# Mutating a minibinder against a DUF488 domain-containing protein

The target is a DUF488 domain-containing protein.

Target sequence: MNILGGCEIFLMEEKVIYTMGYGGREFDEFVELLRFYGVEVVVDVRRFPTSKREEYKRENFERLLTERGFKYVYLGDLLGGYRSGGYESYMETSEYKRGIERVIELAEKYRVAIVCCERLPWRCHRRFIGDTLRERNLKVIHVIDKDRIWKTLL

Starting binder sequence: GSEVRRMFERALRRYAPQFSPEMARRIRRAFERVGYSDEDAETPRRKRRLAQRIYYSVREQGDNVSDADTDALRAFLLAMAAQ

Structure prediction before any mutation:
Amino acid sequence: MNILGGCEIFLMEEKVIYTMGYGGREFDEFVELLRFYGVEVVVDVRRFPTSKREEYKRENFERLLTERGFKYVYLGDLLGGYRSGGYESYMETSEYKRGIERVIELAEKYRVAIVCCERLPWRCHRRFIGDTLRERNLKVIHVIDKDRIWKTLL
Amino acid sequence: GSEVRRMFERALRRYAPQFSPEMARRIRRAFERVGYSDEDAETPRRKRRLAQRIYYSVREQGDNVSDADTDALRAFLLAMAAQ
Repeated sequence: MNILGGCEIFLMEEKVIYTMGYGGREFDEFVELLRFYGVEVVVDVRRFPTSKREEYKRENFERLLTERGFKYVYLGDLLGGYRSGGYESYMETSEYKRGIERVIELAEKYRVAIVCCERLPWRCHRRFIGDTLRERNLKVIHVIDKDRIWKTLL
Repeated sequence: GSEVRRMFERALRRYAPQFSPEMARRIRRAFERVGYSDEDAETPRRKRRLAQRIYYSVREQGDNVSDADTDALRAFLLAMAAQ
């Protein structure tokens, strides 16, 4: 029976991107946070992916996350902070826009978390990445903890 | 003074009873730090973007902002941007 009457409603699944910071967390605690939100891909946006903790140095971070079943993608070269002239001016560059497209492509297939060290999103360049993604009509959730998200203005 | 400053001051005066003197000082500091021009008052979208820059700047000054202060801050900034 086909009685649609020529009216079709196309329902698009809303794409959601998470952001998180690992600062002040043991590695297993960070993994629990990723699992709580069902994250599949960790996108590392640190310009300089180093740490006082061995488990968060880039190579170790990738290895340990992979062992726990996550995919790891490094995009700090395109999306990392610490930009000459400030991050907001960097956002106008083709490199930044290319990094954004890479994140969107991943989010089409996987539940993605954009990750850096800083726990508080308003202190991190990832707030700007979030703004760009929202302008691209993606839902962005800034995670502070398992039951805490940052309530943005817009 | 600019239209943007008048827009900010009208809203802040209206919401001043809801803020401690310290929060009011943070809000004023944020307004001065973010930089603005009359273009920021030209469209609703530009007004909201200015409000967002102020919101970020207030949060950067201190991490211990209560839920009540956060709600009041958001209400103030959305009202400012709706002018």

All structures and binding effects described here are predictions, not measurements.

## 1. R74Y

R74Y is predicted to impair binding severely. In the parent, R74 on binder helix 5 lies against target K151 and L153 and hydrogen-bonds to the backbone of T152. With tyrosine, the binder has no reliable placement, perhaps because a rigid ring cannot follow arginine's path to that backbone.

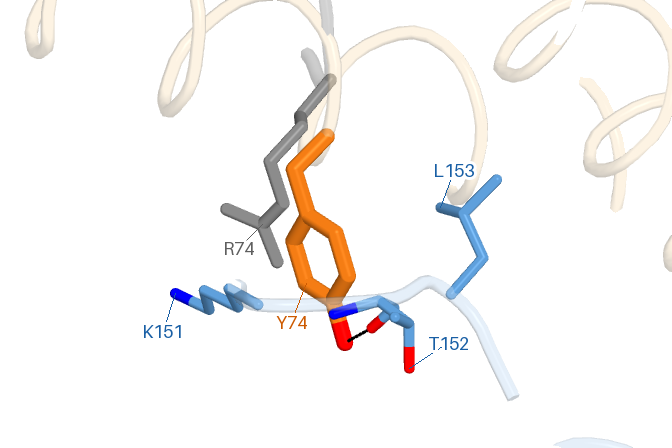
R74Y beside target K151, T152 and L153, with the old side chain gray, the new one orange and target residues blue. The close-ups each come from a single predicted structure, whose polar contacts are dashed; a bond that most other predictions lack is treated as absent in the text.

## 2. Q52Y

The Q52Y candidate is far less likely to bind, by the model. Q52, on binder helix 4, hydrogen-bonds to target D131 and rests against L154. No convincing complex emerges with tyrosine, which may be too bulky for the space the amide occupies.

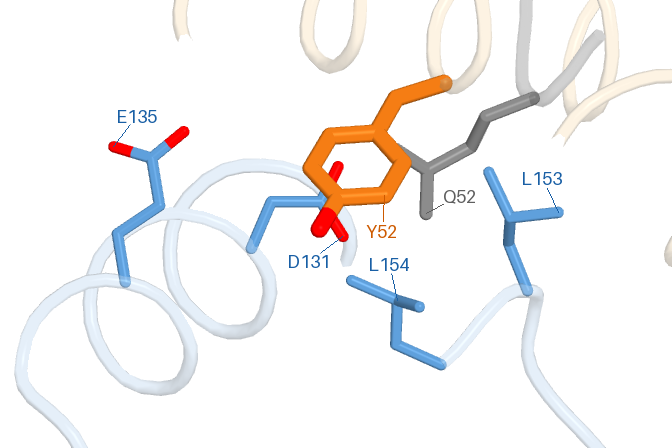
Q52Y with target D131, E135, L153 and L154.

## 3. L77Y

L77Y is predicted to diminish binding sharply. The parent's leucine, on helix 5, makes a hydrophobic contact with target L153. The candidate's docking is uncertain, but a longer side chain with a polar tip plausibly fits poorly where the leucines met.

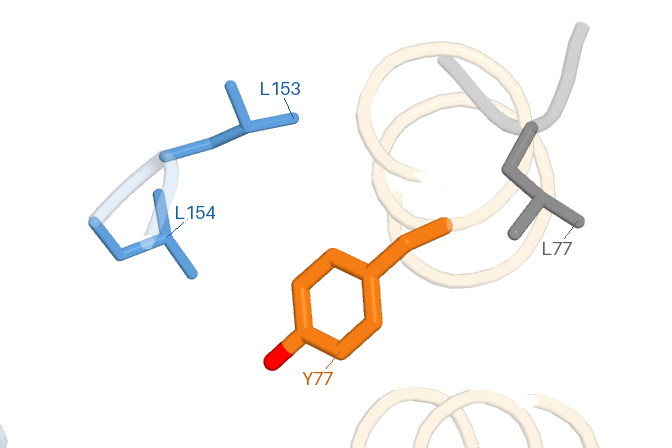
L77Y near target L153 and L154.

## 4. R74Q

With R74Q, the design is much less likely to bind, by the model. Glutamine can donate hydrogen bonds, but it is neutral and shorter than arginine, so it may fall short of the target's T152 backbone. The predicted arrangement is too uncertain to check this.

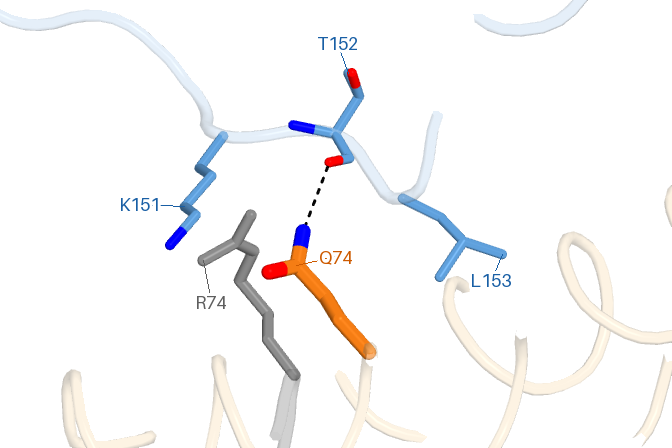
R74Q with target K151, T152 and L153.

## 5. R49N

The mutation R49N is predicted to impair binding greatly. R49, on binder helix 4, forms a salt bridge with target E135. Asparagine has neither the charge nor the reach to replace it, which may explain why the candidate finds no well-defined position.

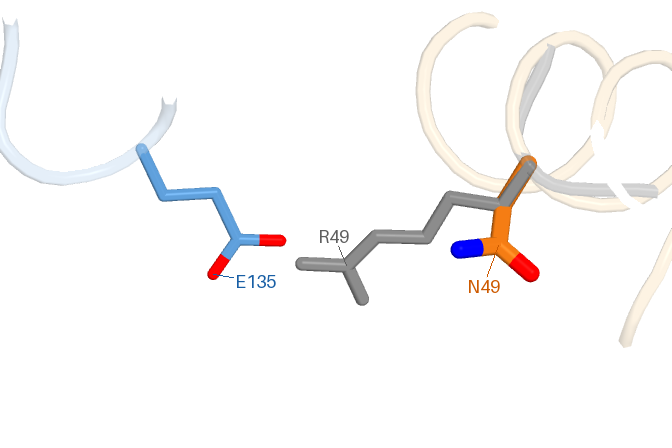
R49N, laid onto the parent's pose, with target E135.

## 6. Y56N

Y56N makes the design far less likely to bind, by the model. From helix 4, the parent's Y56 sits against target R127, D131 and W150 and hydrogen-bonds to D131. Asparagine probably cannot supply both the broad surface and the distant polar group, and no dependable complex is predicted.

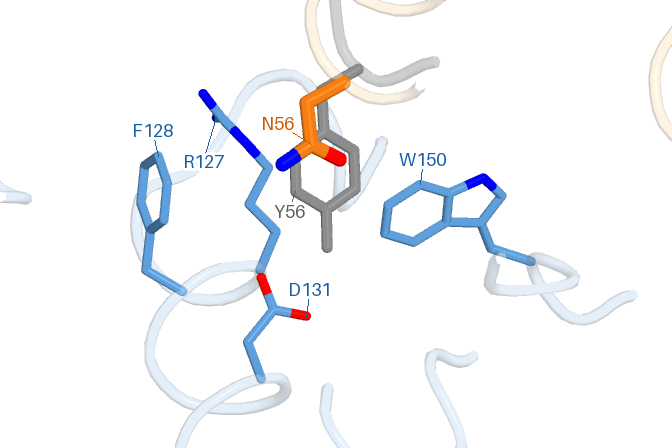
Y56N among target R127, F128, D131 and W150.

## 7. D63A

D63A is predicted to diminish binding, though less drastically than the preceding mutations. D63, in a binder loop, touches target L120, hydrogen-bonds to W122 and forms a salt bridge with R123. Alanine's methyl group can make neither polar interaction, a likely reason the binder's placement becomes doubtful.

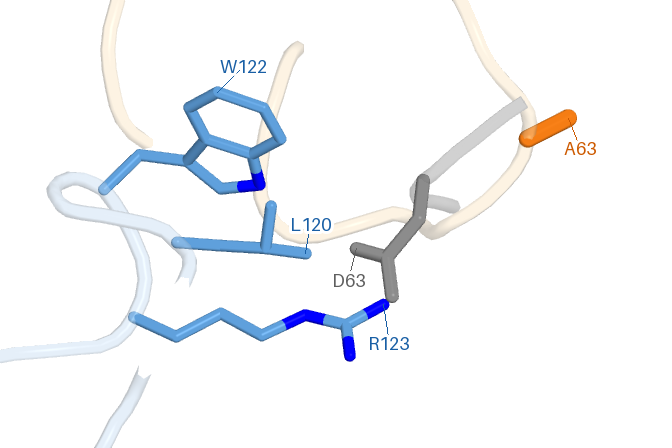
D63A with target L120, W122 and R123.

## 8. R74K

R74K is predicted to impair binding severely. Lysine keeps the positive charge, yet the complex is again poorly defined. Taken with tyrosine and glutamine, this suggests that arginine's long reach and flat guanidinium group matter for meeting the target's T152 backbone while lying along K151 and L153. The starting design remains the parent.

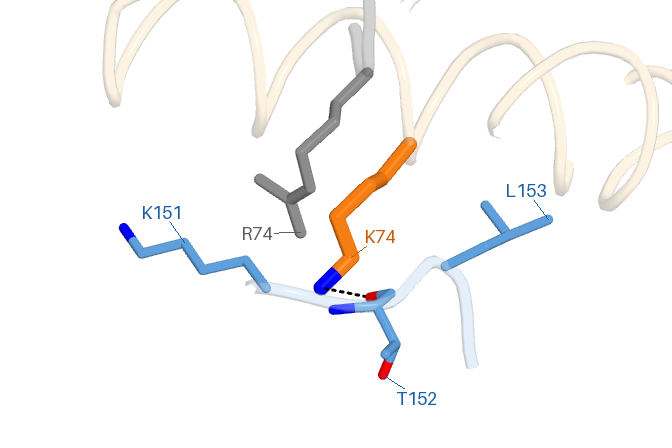
R74K beside target K151, T152 and L153.

## 9. G62K

G62K is predicted to improve binding, and this candidate becomes the parent. The glycine, in a binder loop, only grazes target R123, and the lysine makes no consistent contact with the target. The contacts therefore do not explain the gain, although replacing glycine might make the loop less flexible.

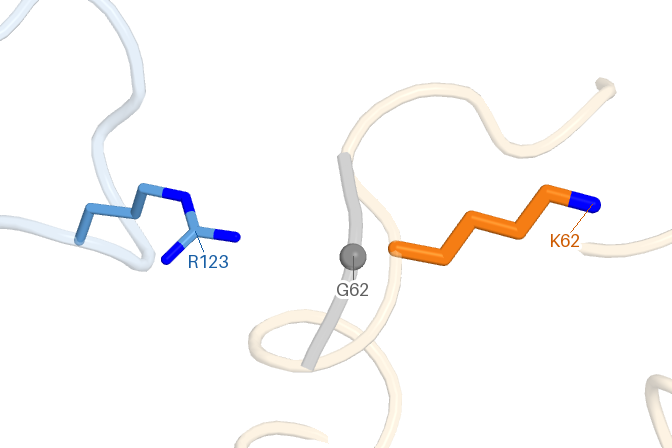
G62K with target R123.

## 10. Y55R

Against the new parent, Y55R is much less likely to bind, by the model. Y55, on binder helix 4, lies across target W150, T152 and L153 and hydrogen-bonds to the backbone of K151. Arginine yields no trustworthy docking, presumably because a flexible, charged chain is a poor substitute for the ring.

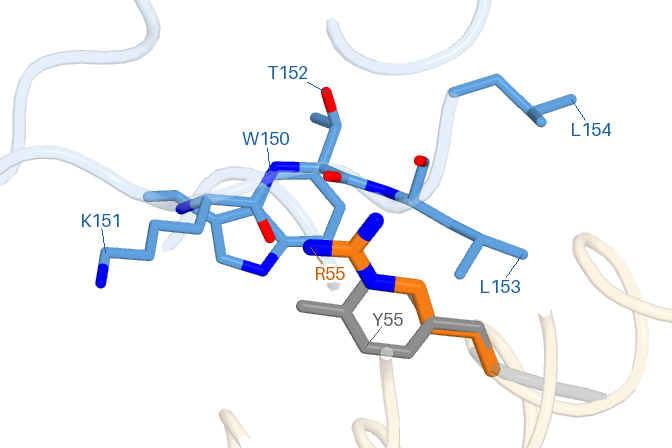
Y55R, laid onto the parent's pose, with target W150 through L154.

## 11. R59W

R59W is predicted to boost binding and is carried forward. On binder helix 4, R59 contacts target W122 and W150, with a backbone hydrogen bond to W122. Tryptophan loses that bond but still meets both rings, and binder T70 gains a contact with target K151. An indole probably suits these aromatic neighbours better than a charged group does.

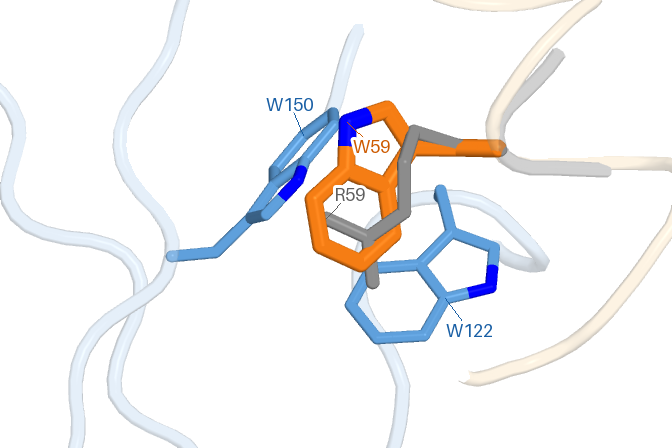
R59W with target W122 and W150.

## 12. Q52N

With Q52N, the design is more likely to bind, by the model, and it becomes the parent. Asparagine keeps glutamine's hydrogen bond to target D131 and its contact with L154. Elsewhere, binder R74 settles against target K151, bringing like charges close. These contacts offer no clear explanation, but the shorter amide may hold the same bond with less flexibility to lose, and a preference for compactness would also fit Q52Y.

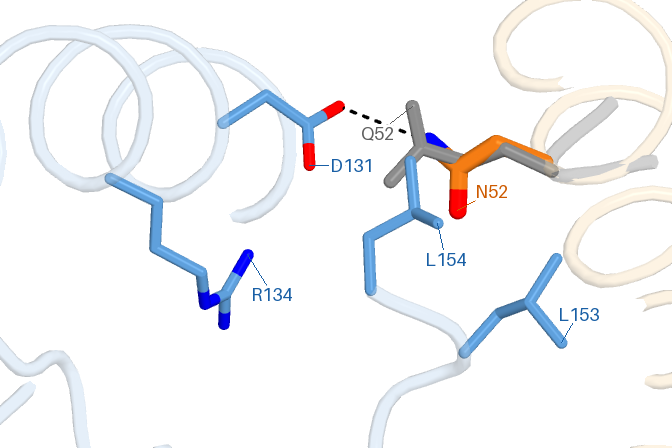
Q52N with target D131, R134, L153 and L154.

## 13. D63W

D63W is predicted to impair binding. The parent's aspartate engages target L120, W122 and R123, whereas tryptophan finds no stable partner. Binder E60 also loses its backbone hydrogen bond to target R123, and binder T70 leaves target K151, although binder W59 gains a backbone bond to target W122. As with alanine, the missing carboxylate is the likely cause.

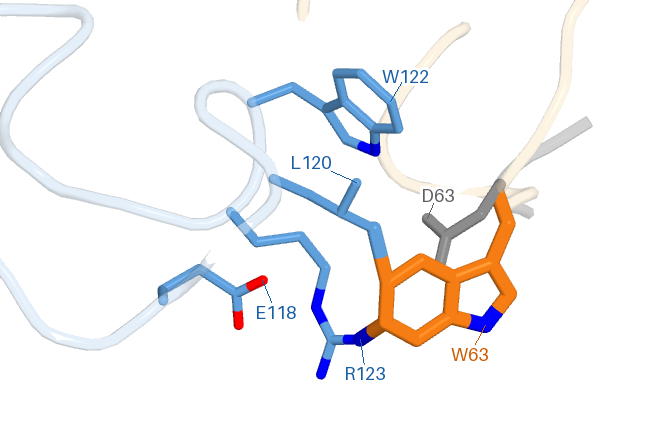
D63W with target E118, L120, W122 and R123.

## 14. Y55I

The Y55I candidate is far less likely to bind, by the model. Isoleucine is hydrophobic, but it has no ring to spread over target W150, T152 and L153, and no hydroxyl to offer the K151 backbone. Its own contacts cannot be read from the uncertain complex.

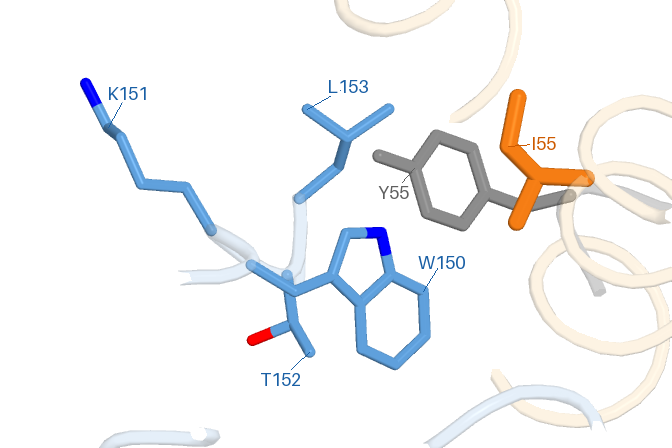
Y55I beside target W150, K151, T152 and L153.

## 15. R48K

R48K is predicted to leave binding about the same, so the parent keeps arginine. Either side chain rests against target L154 from binder helix 4. The contact probably relies on the aliphatic stem that both provide.

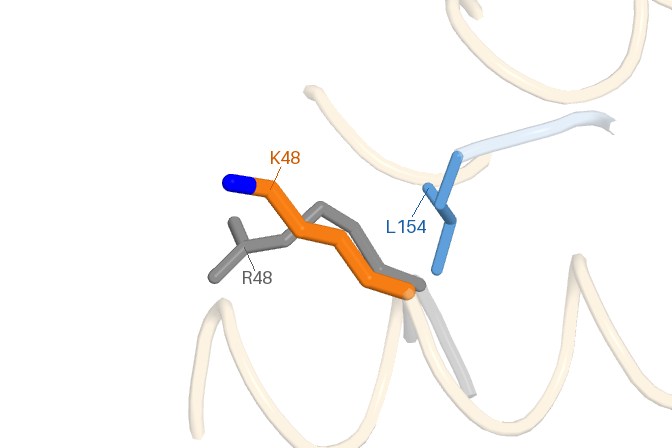
R48K with target L154.

## 16. Y55L

Y55L is predicted to diminish binding greatly. Leucine still touches target W150 and T152 but loses L153 and the hydrogen bond to the K151 backbone, and the binder shifts. Its N52 parts from target D131 and L154, and its Y56 loses a bond to the target's R127 backbone. New salt bridges, from binder R49 to target E92 and binder R53 to target E88, apparently do not compensate. Together with arginine and isoleucine, this suggests that tyrosine holds helix 4 in register.

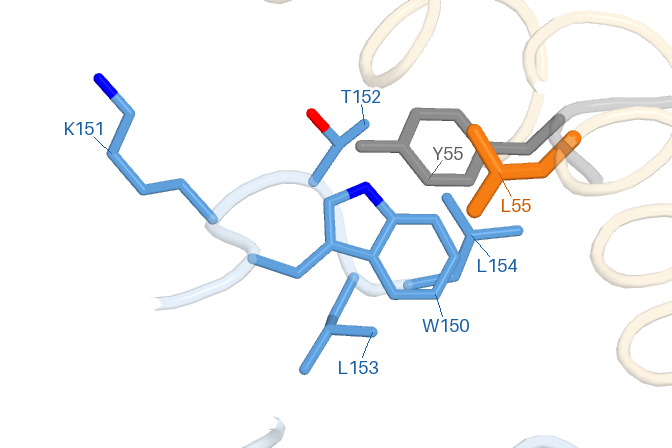
Y55L with target W150 through L154.

## 17. L78M

With L78M, the design is about as likely to bind as the parent, by the model, and the mutation is not kept. From binder helix 5, methionine meets target L153 just as leucine does, so either hydrophobic chain seems adequate.

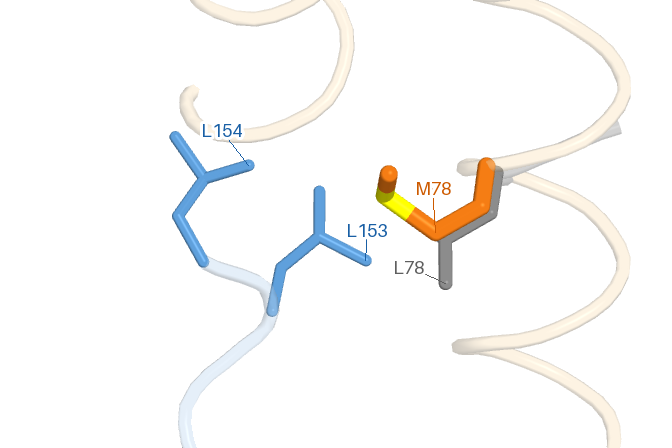
L78M near target L153 and L154.

## The final design and what the target wants

The best design is Q52N/R59W/G62K, from candidate 12. By the model, it is far more likely to bind than the starting design, and its interface is predicted with confidence.

Final binder sequence: GSEVRRMFERALRRYAPQFSPEMARRIRRAFERVGYSDEDAETPRRKRRLANRIYYSVWEQKDNVSDADTDALRAFLLAMAAQ

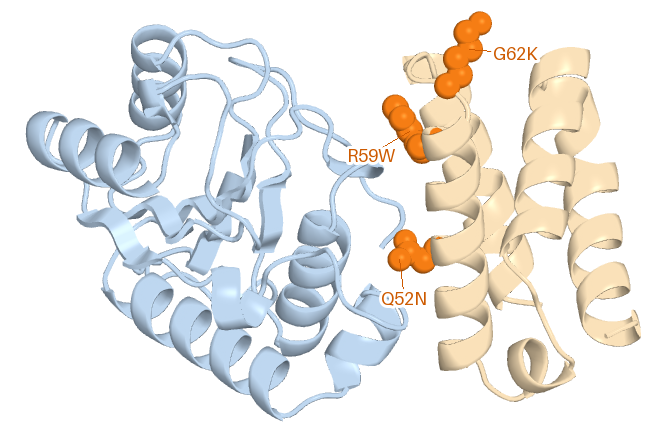
The whole final complex, with the target pale blue, the binder pale orange and the Q52N/R59W/G62K side chains as orange spheres.

The predictions favor an aromatic face on binder helix 4. Y55 covers the target's C-terminal loop and bonds to its backbone, Y56 lies against target R127, F128, D131 and W150, and W59 meets target W122 and W150. Beside them, binder position 52 does best with a compact amide facing target D131.

Around this face, they favor complementary charges: binder D63 pairs with target R123, and binder E60 and D71, neither of which was varied, pair with target R127 and K151, respectively. Arginine is preferred to asparagine at binder position 49, although its initial salt bridge is absent from the final interface. Lysine is preferred to glycine at position 62 without any lasting contact.

On helix 5, the predictions favor R74 for the target's T152 backbone, with leucine at 77 and leucine or methionine at 78 against target L153. Binder position 48 accepts arginine or lysine. They argue against tyrosine at binder position 52 or 77, removing the D63 carboxylate, and replacing Y55, Y56 or R74, where even the conservative R74K is predicted to impair binding severely.